Recognition of TnpV by a nanobody

The target is the TnpV protein from Bacillota, or possibly one domain of it, and the binder is a nanobody of 126 residues.

Target sequence: MKIKYHKVGDYYYPNLEINKDKVHLSKYGRMKLIFMKEYQKGLYFKLLSTNELNNYLQTIDVEASELYDQLLVDFKKKRNITGNMKEKNQMLWIQEMNNVEICIDELIKNEVIYA

Starting nanobody: QVQLVESGGGLVQAGGSLRLSCAVSGRTLLNFVIGWFRQAPGKEREFVAGIRWYLGTTYVADSAKGRFTISRDNAKNSVYLQMDSLKPEDTALYYCAAGRRHRIPNVDDPEDYAYWGQGTQVTVSS

The two are predicted to dock like this:
């Protein structure tokens, strides 16, 4: 299981919760569920009635997580966000990391969740 | 929209090698999968190999494992199928196709791919 981070205000925090008896459903899987219930009701009820909903949402979570991790690497490289920046100007580093997360979140929402 | 153009097909003797190319142009998405399919006359279209466009994760059908390798060249926006140890039963029209990963529950179903190339013929003589 890969440890993921969530944002509170302007800062990243690791997800500390472990769900022993549940499929791993991150924020993107939960977002997809909400979107399906409101805007994709046919798909939602089909997957629910065939007992495939949790597997589908986990597929969405895995897809979103893998894209997020690679996009983060690519954005940090493109914007030159480094550990040296964090050491010399922590507030700038936090601001840059938060800006990158907003960009990545918008990309994943538009291409995976709201699609 | 996405356009796919295959090339590199031809005639080769059994045991030989060919490298197929799929040039990808147009508006691509982060969650695309590019797949290679083949179809022999009178037969159903069959999955050969696929690659996630952005992430590079690969998929290879059991019939092709150990013999075929799929890869992507980011500089040329192209996907390659390296086919080694070719057999007469590999003779087919080979197609490049594209679909969205979250809409393709299994990467091997041609019904889930929205964009298709024209195909390139591979003929393996005995």
């Amino acid at each position: 299981m890969k440890i993921k981070y969530h944002k509170v205000g302007d800062y990243y925090y690791p997800n500390l919760e472990i769900n022993k008896d549940k499929v791993h459903l991150s924020k993107y899987g939960r977002m997809k569920l909400i979107f399906m219930k409101e805007y994709q009701k046919g798909l939602y009820f089909k997957l629910l009635s065939t007992n495939e909903l949790n597997n589908y949402l986990q597929t969405i979570d895995v897809e979103a997580s893998e894209l997020y991790d690679q996009l983060l690497v690519d954005f940090k490289k493109k914007r030159n966000i480094t550990g040296n920046m964090k050491e010399k100007n922590q507030m700038l580093w936090i601001q840059e990391m938060n800006n990158v997360e907003i960009c990545i979140d918008e990309l994943i929402k538009n291409e995976v969740i709201y699609a | 929209q996405v356009q796919l153009v295959e090339s590199g097909g031809g005639l080769v003797q059994a045991g030989g090698s060919l490298r197929l190319s799929c040039a990808v142009s147009g508006r691509t998405l982060l969650n695309f999968v590019i797949g290679w399919f083949r179809q022999a006359p009178g037969k159903e279209r069959e999955f050969v190999a696929g690659i996630r466009w952005y992430l590079g994760t690969t998929y290879v059908a059991d019939s092709a494992k150990g013999r075929f390798t799929i890869s992507r060249d980011n500089a040329k926006n192209s996907v390659y199928l390296q086919m080694d140890s070719l057999k007469p039963e590999d003779t087919a029209l080979y197609y490049c196709a594209a679909g969205r990963r979250h809409r393709i529950p299994n990467v091997d179903d041609p019904e889930d791919y929205a964009y298709w190339g024209q195909g390139t013929q591979v003929t393996v003589s005995s």

The site on TnpV is mostly helical. It mixes the nonpolar residues Ile60, Leu67, Leu71, Leu107 and Val112 with the acidic Glu63, Glu66, Asp74 and Glu111, and takes in Ala115 at the end of the chain. Numbering is sequential along each chain and follows no antibody scheme. No experiment stands behind the structures or binding outcomes described here; all are computed.

In the starting design, Leu29, Leu30 and Asn31 of CDR1 gather around target Glu111. In CDR2, Arg52 forms salt bridges with target Glu63 and Glu66, while Tyr54 and Leu55 lie against the helix around Gln70. In CDR3, Arg101 and His102 rest on target Glu63 and Ile60, respectively. Each step is made on, and compared with, the best design so far, called the current lead.

1. With phenylalanine in place of Tyr54 and histidine in place of Arg101, calculations indicate that complex formation is strongly disfavored. In the current lead, Tyr54 lies on target Gln70 and Leu71 and hydrogen bonds to Asp74, a bond that the phenylalanine side chain cannot make. The variant has no reliable placement on the target, and this step cannot apportion the loss between the two changes.

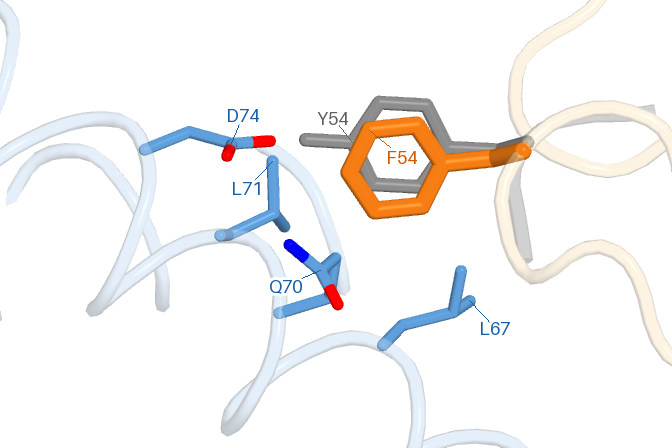
Phenylalanine (orange) in place of Tyr54 (gray), with target Leu67, Gln70, Leu71 and Asp74 in blue. Throughout, dashed lines are the polar contacts of just the one model drawn; a bond that most other predictions lack is treated as absent in the text.

2. After alanine is put in place of Leu29, the predicted affinity is much lower. This CDR1 leucine touches target Glu111, and the shortened variant finds no convincing binding mode. The larger side chain may matter for that contact, for the shape of its loop, or for both.

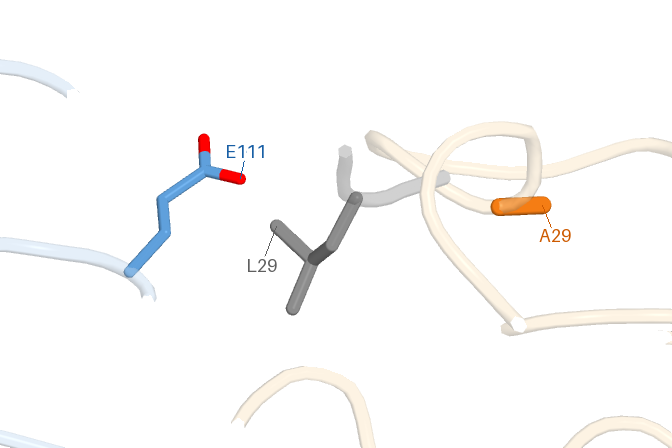
Alanine in place of Leu29, with target Glu111.

3. Modeled here are isoleucine in place of Leu30 and tyrosine in place of Arg100, which together appear to impair binding. The nanobody shifts, and its residue 30 exchanges target Leu71 for Leu67 and Leu107, still touching Glu111 but losing the backbone hydrogen bond to it. Arg100 only grazes the target, and the tyrosine makes no lasting contact. Binder His102 leaves target Ile60 and gains hydrogen bonds to Tyr56 and Ala115, apparently without making up the loss.

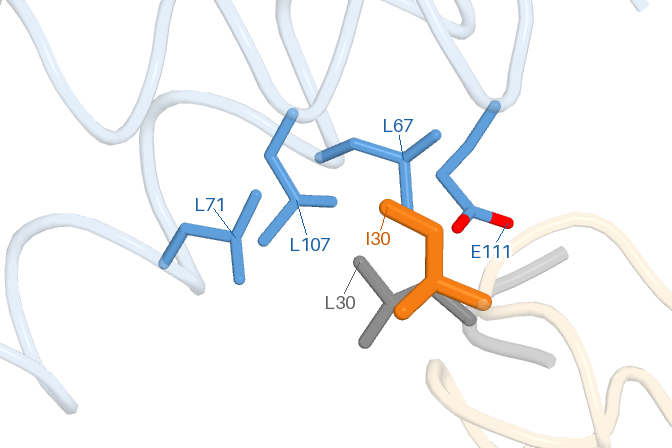
Isoleucine in place of Leu30, with target Leu67, Leu71, Leu107 and Glu111.

4. The computed effect of glutamate in place of Asn31 is highly unfavorable for binding. The asparagine hydrogen bonds to the backbone of target Glu111, whereas the variant cannot be placed with confidence. A longer, negatively charged side chain is plausibly repelled by this acidic neighborhood.

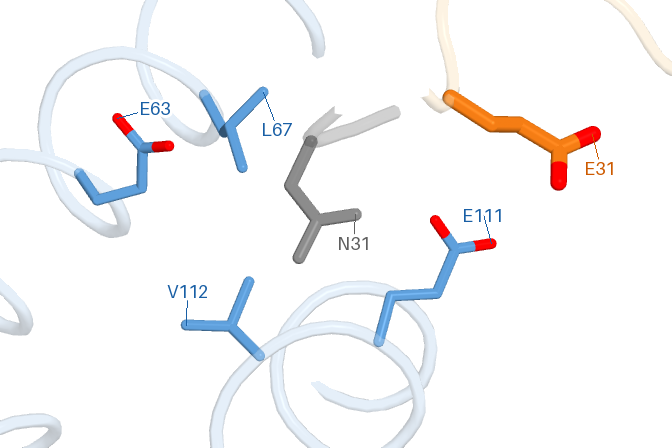
Glutamate in place of Asn31, with target Glu63, Leu67, Glu111 and Val112.

5. With serine in place of Asn31, predicted binding goes up. Serine keeps the hydrogen bond to the backbone of target Glu111 and also nestles against that residue. Binder Leu30 now reaches target Leu107, and binder Arg100 gains a salt bridge to Glu111 and contact with Ala115, although Glu111 loses its contact with Leu29 and its bond to the Leu30 backbone. The smaller polar side chain probably lets the loops settle more favorably. This variant becomes the current lead.

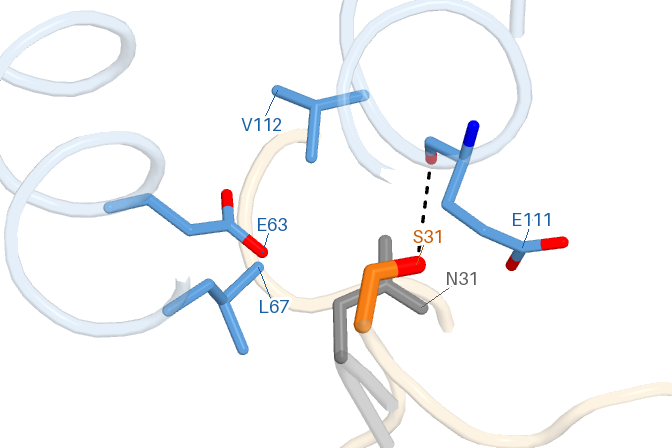
Serine in place of Asn31, with target Glu63, Leu67, Glu111 and Val112.

6. Phenylalanine in place of Leu30, together with isoleucine in place of Leu55, is calculated to weigh heavily against complex formation. In the current lead, Leu30 spans target Leu67, Leu71, Leu107 and Glu111; the ring retains only Leu71 and Glu111. In CDR2, isoleucine keeps target Glu66 and Leu67 but loses Gln70. Both replacements are nonpolar, which suggests a problem of shape at one position or both.

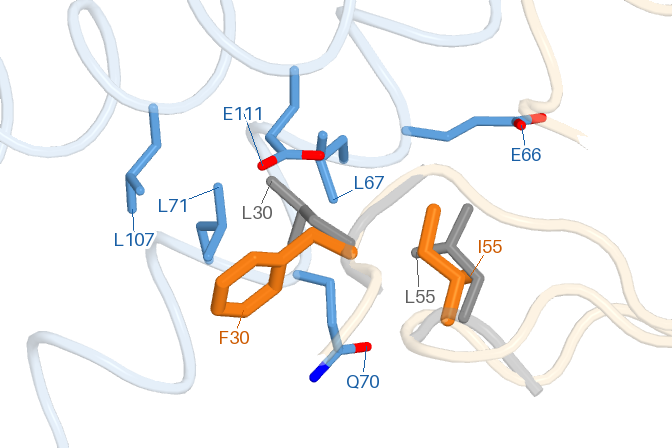
Phenylalanine in place of Leu30 and isoleucine in place of Leu55, with target Glu66, Leu67, Gln70, Leu71, Leu107 and Glu111.

7. With asparagine in place of Tyr54 and histidine in place of Arg103, the expected affinity is far lower. In the current lead, the tyrosine covers target Leu67, Gln70 and Leu71 while reaching Asp74, and the CDR3 arginine hydrogen bonds to the backbone of target Ala115. Both replacements may be too short for these roles, but no dependable complex emerges to show which matters more.

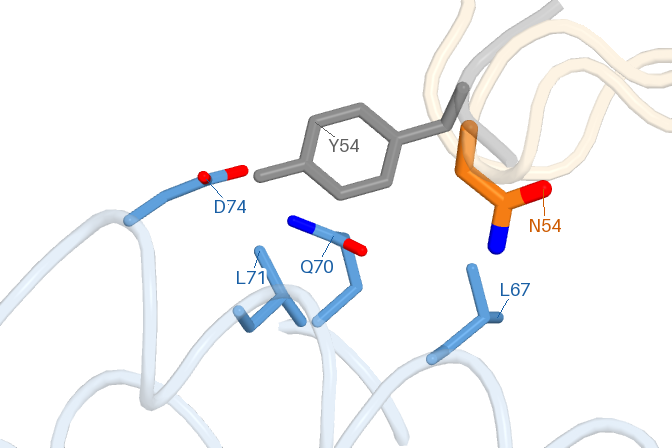
Asparagine in place of Tyr54, with target Leu67, Gln70, Leu71 and Asp74.

8. This model has isoleucine in place of both Thr28 and Leu30, and binding appears to suffer. Binder residue 28 goes from a glancing contact with target Glu111 to no steady one. Ile30 misses target Leu71 and Leu107, and binder Ser31 and Arg100 lose their polar bonds to Glu111. That glutamate regains its contact with Leu29 and its bond to the backbone of residue 30, so the arrangement partly reverts to that of the start.

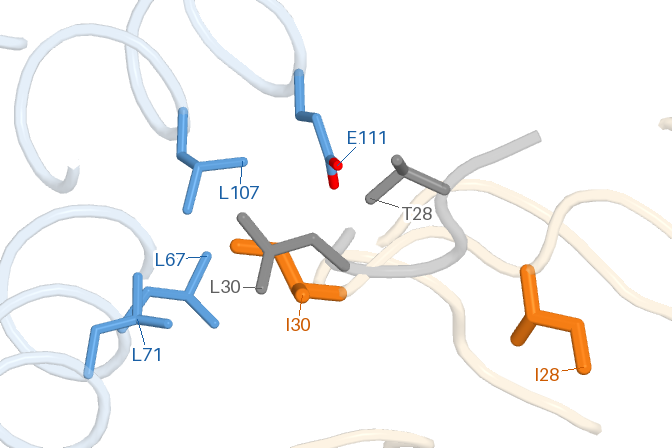
Isoleucine in place of Thr28 and Leu30, with target Leu67, Leu71, Leu107 and Glu111.

9. For histidine in place of Arg101, the predicted effect on binding is about neutral. Histidine still rests on target Glu63 and adds a hydrogen bond to it, while the backbone of binder His102 gains one to target Tyr56. These bonds bring no clear benefit, so the current lead stays. The result points to the tyrosine change as the likelier cause of the loss in step 1, though that variant lacks Ser31.

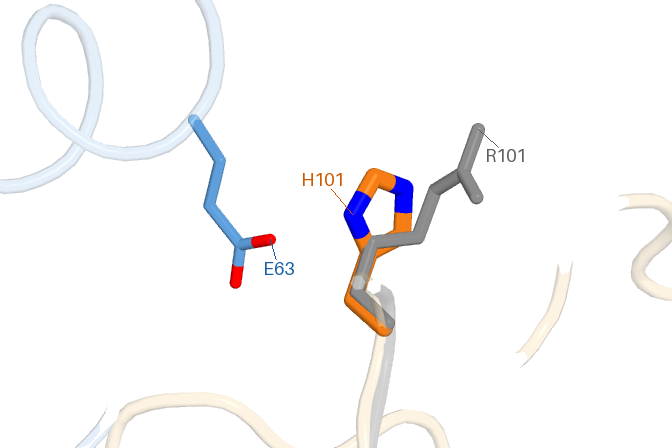
Histidine in place of Arg101, with target Glu63.

10. With lysine in place of Tyr54, computed binding drops sharply. No trustworthy complex is found, even though lysine could in principle pair with target Asp74. A flexible, charged chain is probably a poor substitute for a ring lying across target Leu67, Gln70 and Leu71.

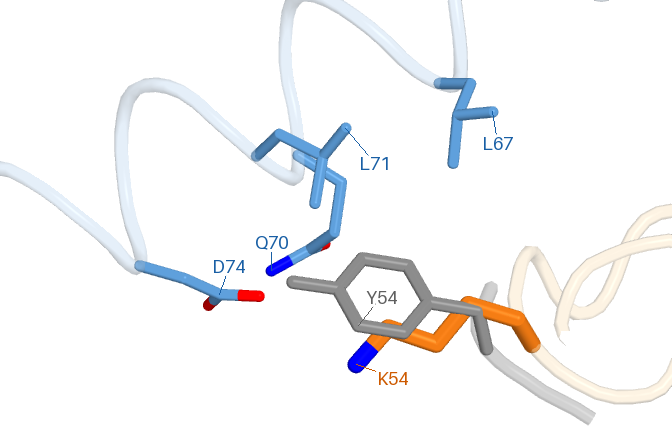
Lysine in place of Tyr54, with target Leu67, Gln70, Leu71 and Asp74.

11. Calculations indicate that methionine in place of Leu55 disfavors complex formation. It touches the same target residues, Glu66, Leu67 and Gln70, and binder Arg101 even gains a salt bridge to target Glu63. The contacts do not explain the decline; one possibility is the greater cost of immobilizing a flexible methionine.

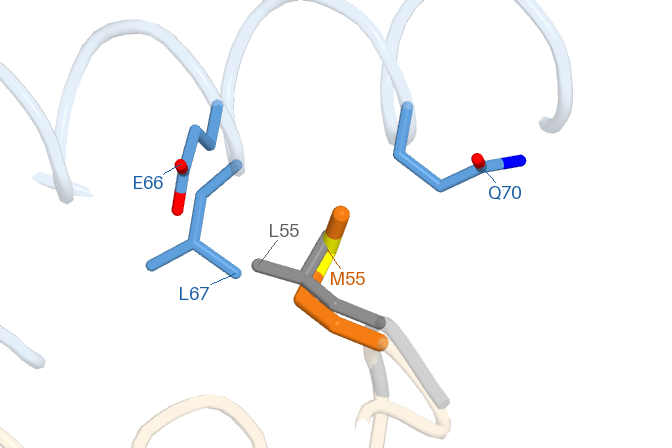
Methionine in place of Leu55, with target Glu66, Leu67 and Gln70.

12. After the nanobody receives glutamate in place of Gly56 and histidine in place of Arg101, its predicted affinity is higher. As in step 9, His101 hydrogen bonds to target Glu63 and the His102 backbone to target Tyr56. Since histidine alone is neutral, the gain seems to require the glutamate, by itself or in combination. Binder position 56 holds no steady contact before or after, so any influence is presumably indirect, perhaps on the shape of CDR2. Both changes join Ser31 in the current lead.

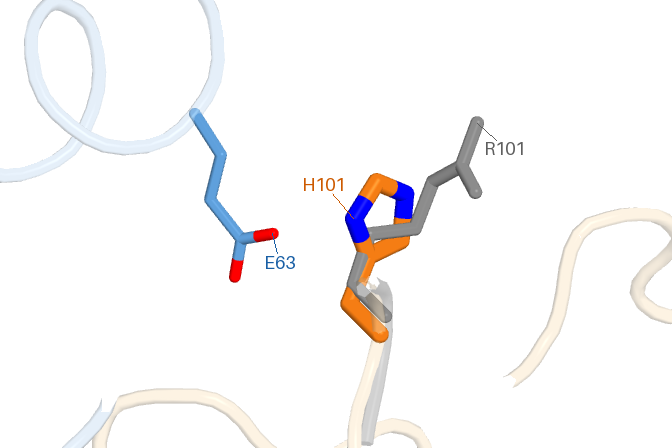
Histidine in place of Arg101, with target Glu63.

13. Tryptophan in place of Tyr54 and histidine in place of Arg100 are modeled together and appear to impair binding severely. The variant's position on the target is uncertain. Tryptophan is bulkier than tyrosine and lacks the hydroxyl suited to target Asp74. Histidine, short and mostly uncharged, is unlikely to reproduce the arginine's salt bridge and hydrogen bond to target Glu111. Either change could be responsible.

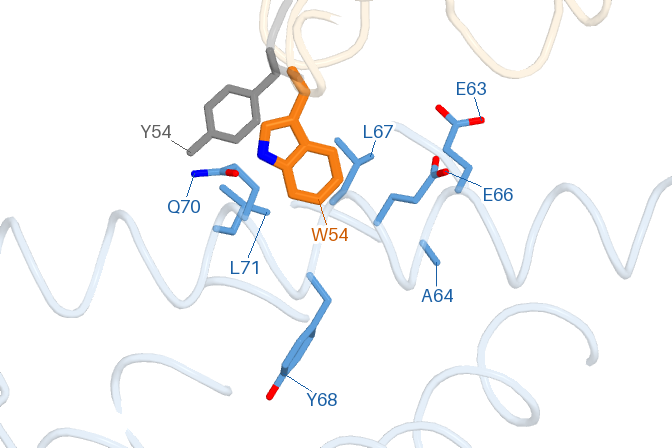
Tryptophan in place of Tyr54, with target residues including Glu66, Leu67, Gln70 and Leu71.

14. Valine in place of Leu30 has a very unfavorable computed effect on binding. Whereas leucine meets target Leu67, Leu71, Leu107 and Glu111, valine keeps no stable contact, and the nanobody moves. One carbon shorter and branched nearer the backbone, it probably cannot reach this nonpolar patch.

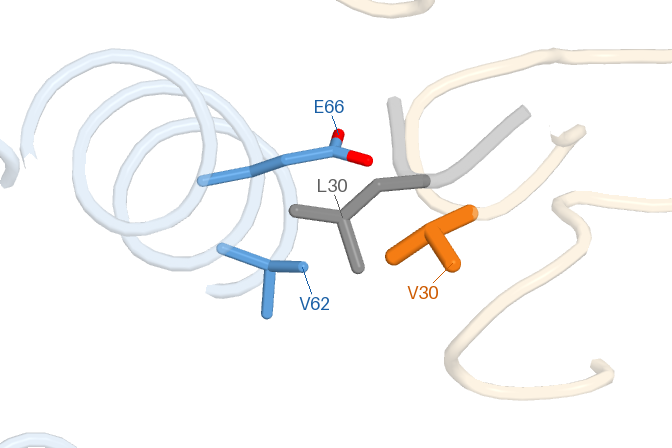
Valine in place of Leu30, with target Val62 and Glu66.

15. With alanine in place of His102 and valine in place of Arg103, predicted binding falls steeply. His102 fits against target Ile60, Val112 and Ala115, bonding through its backbone to Tyr56 and Glu63 and through its ring to the Ala115 backbone. Alanine merely brushes this region, and valine loses the arginine's faint contacts with target Gln40 and Ala115. A salt bridge gained between binder Arg52 and target Glu63 does not compensate. The missing ring is a plausible cause, but the two changes are not separated.

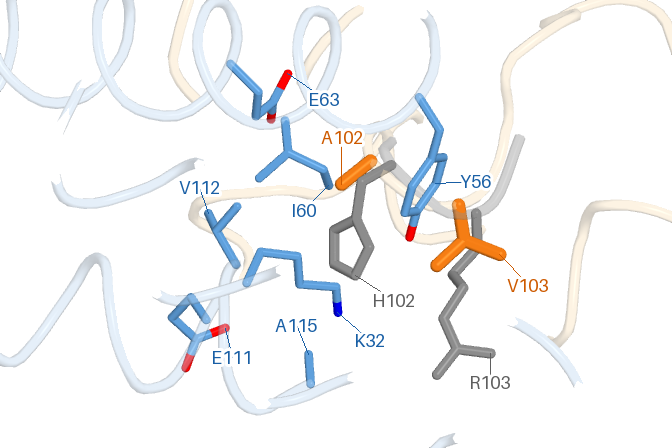
Alanine in place of His102 and valine in place of Arg103, with target residues including Tyr56, Ile60, Glu63, Val112 and Ala115.

16. Proline in place of Arg52 and glycine in place of Tyr54 are calculated to disfavor the complex greatly. The pair removes the side chains that form the salt bridge to target Glu66 and the hydrogen bond to Asp74, and no credible binding mode remains. A rigid proline near a flexible glycine may also distort CDR2.

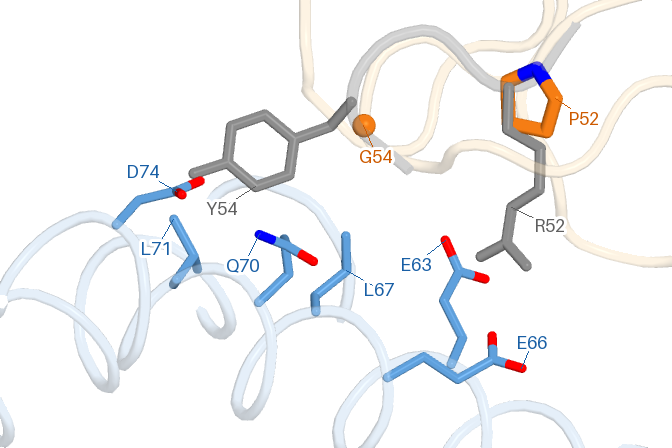
Proline in place of Arg52 and glycine in place of Tyr54, with target Glu63, Glu66, Leu67, Gln70, Leu71 and Asp74.

17. Once glycine stands in place of Arg103, the modeled affinity is much lower. The arginine only skims target Gln40 and Ala115, yet without it the nanobody repositions, and the glycine backbone bonds to target Glu63. Binder Arg27 loses a salt bridge and Ser31 a hydrogen bond, both to target Glu111. Binder Leu29 and Leu30 gain contacts with that glutamate, but Leu30 parts from target Leu67. Arg103 may help shape CDR3 or supply useful positive charge, so its loss could also contribute in step 15.

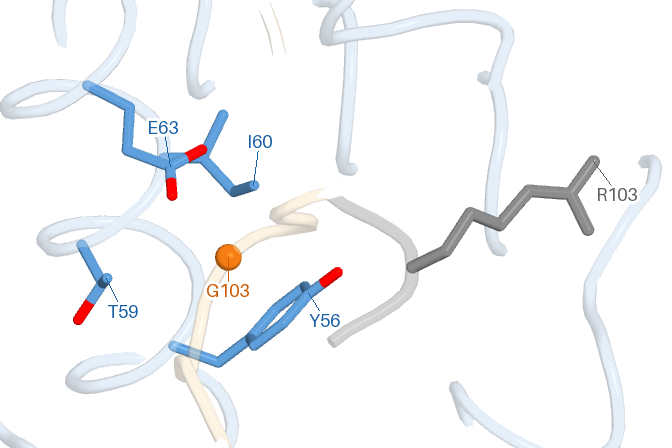
Glycine in place of Arg103, with target Tyr56, Thr59, Ile60 and Glu63.

18. For proline in place of Tyr54 with isoleucine in place of Leu55, the predicted effect is strongly unfavorable. The original pair covers the target helix at Glu66, Leu67, Gln70 and Leu71, and the variant cannot be reliably positioned. Proline removes the aromatic ring and constrains the backbone, though the isoleucine may share in the loss.

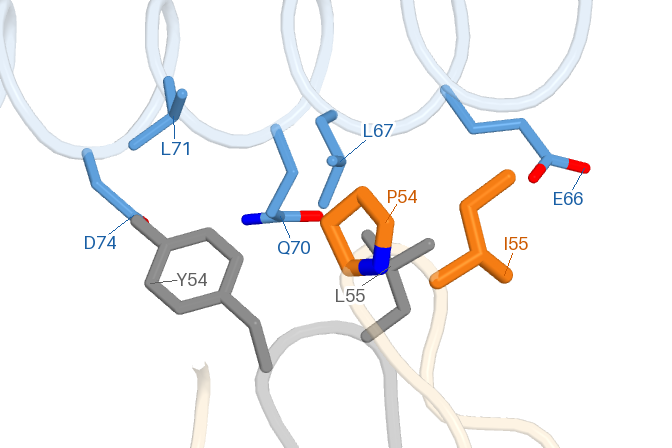
Proline in place of Tyr54 and isoleucine in place of Leu55, with target Glu66, Leu67, Gln70, Leu71 and Asp74.

The best design overall comes from step 12, with serine in place of Asn31, glutamate in place of Gly56 and histidine in place of Arg101. It is predicted to bind far better than the starting nanobody, and its interface is modeled with moderate confidence.

Final nanobody: QVQLVESGGGLVQAGGSLRLSCAVSGRTLLSFVIGWFRQAPGKEREFVAGIRWYLETTYVADSAKGRFTISRDNAKNSVYLQMDSLKPEDTALYYCAAGRHHRIPNVDDPEDYAYWGQGTQVTVSS

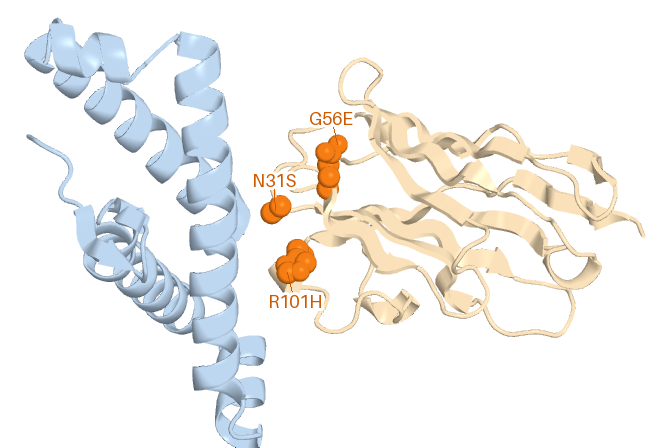
The final complex, with TnpV in pale blue, the nanobody in pale orange and the side chains that differ from the start as orange spheres.

Against TnpV, the predictions favor a binder that covers the target's leucine patch and bonds to the acidic residues around it. The packing calls for leucine at binder positions 30 and 55 and tyrosine at 54, whose hydroxyl can also reach target Asp74. A small hydrogen bonding serine at 31 and arginines at 27 and 100 engage target Glu111, while Arg52 pairs with target Glu66. His102 fits against target Ile60, Val112 and Ala115. Position 101 accepts arginine or histidine, and histidine there is favored in company with glutamate at binder position 56.

The predictions argue against shortening Leu29 or Leu30, replacing Tyr54, or putting glutamate at 31, methionine at 55 or glycine at 103. They also advise caution with similar nonpolar side chains, which need not be interchangeable, and with residues that scarcely meet the target, which may still support the loops that do.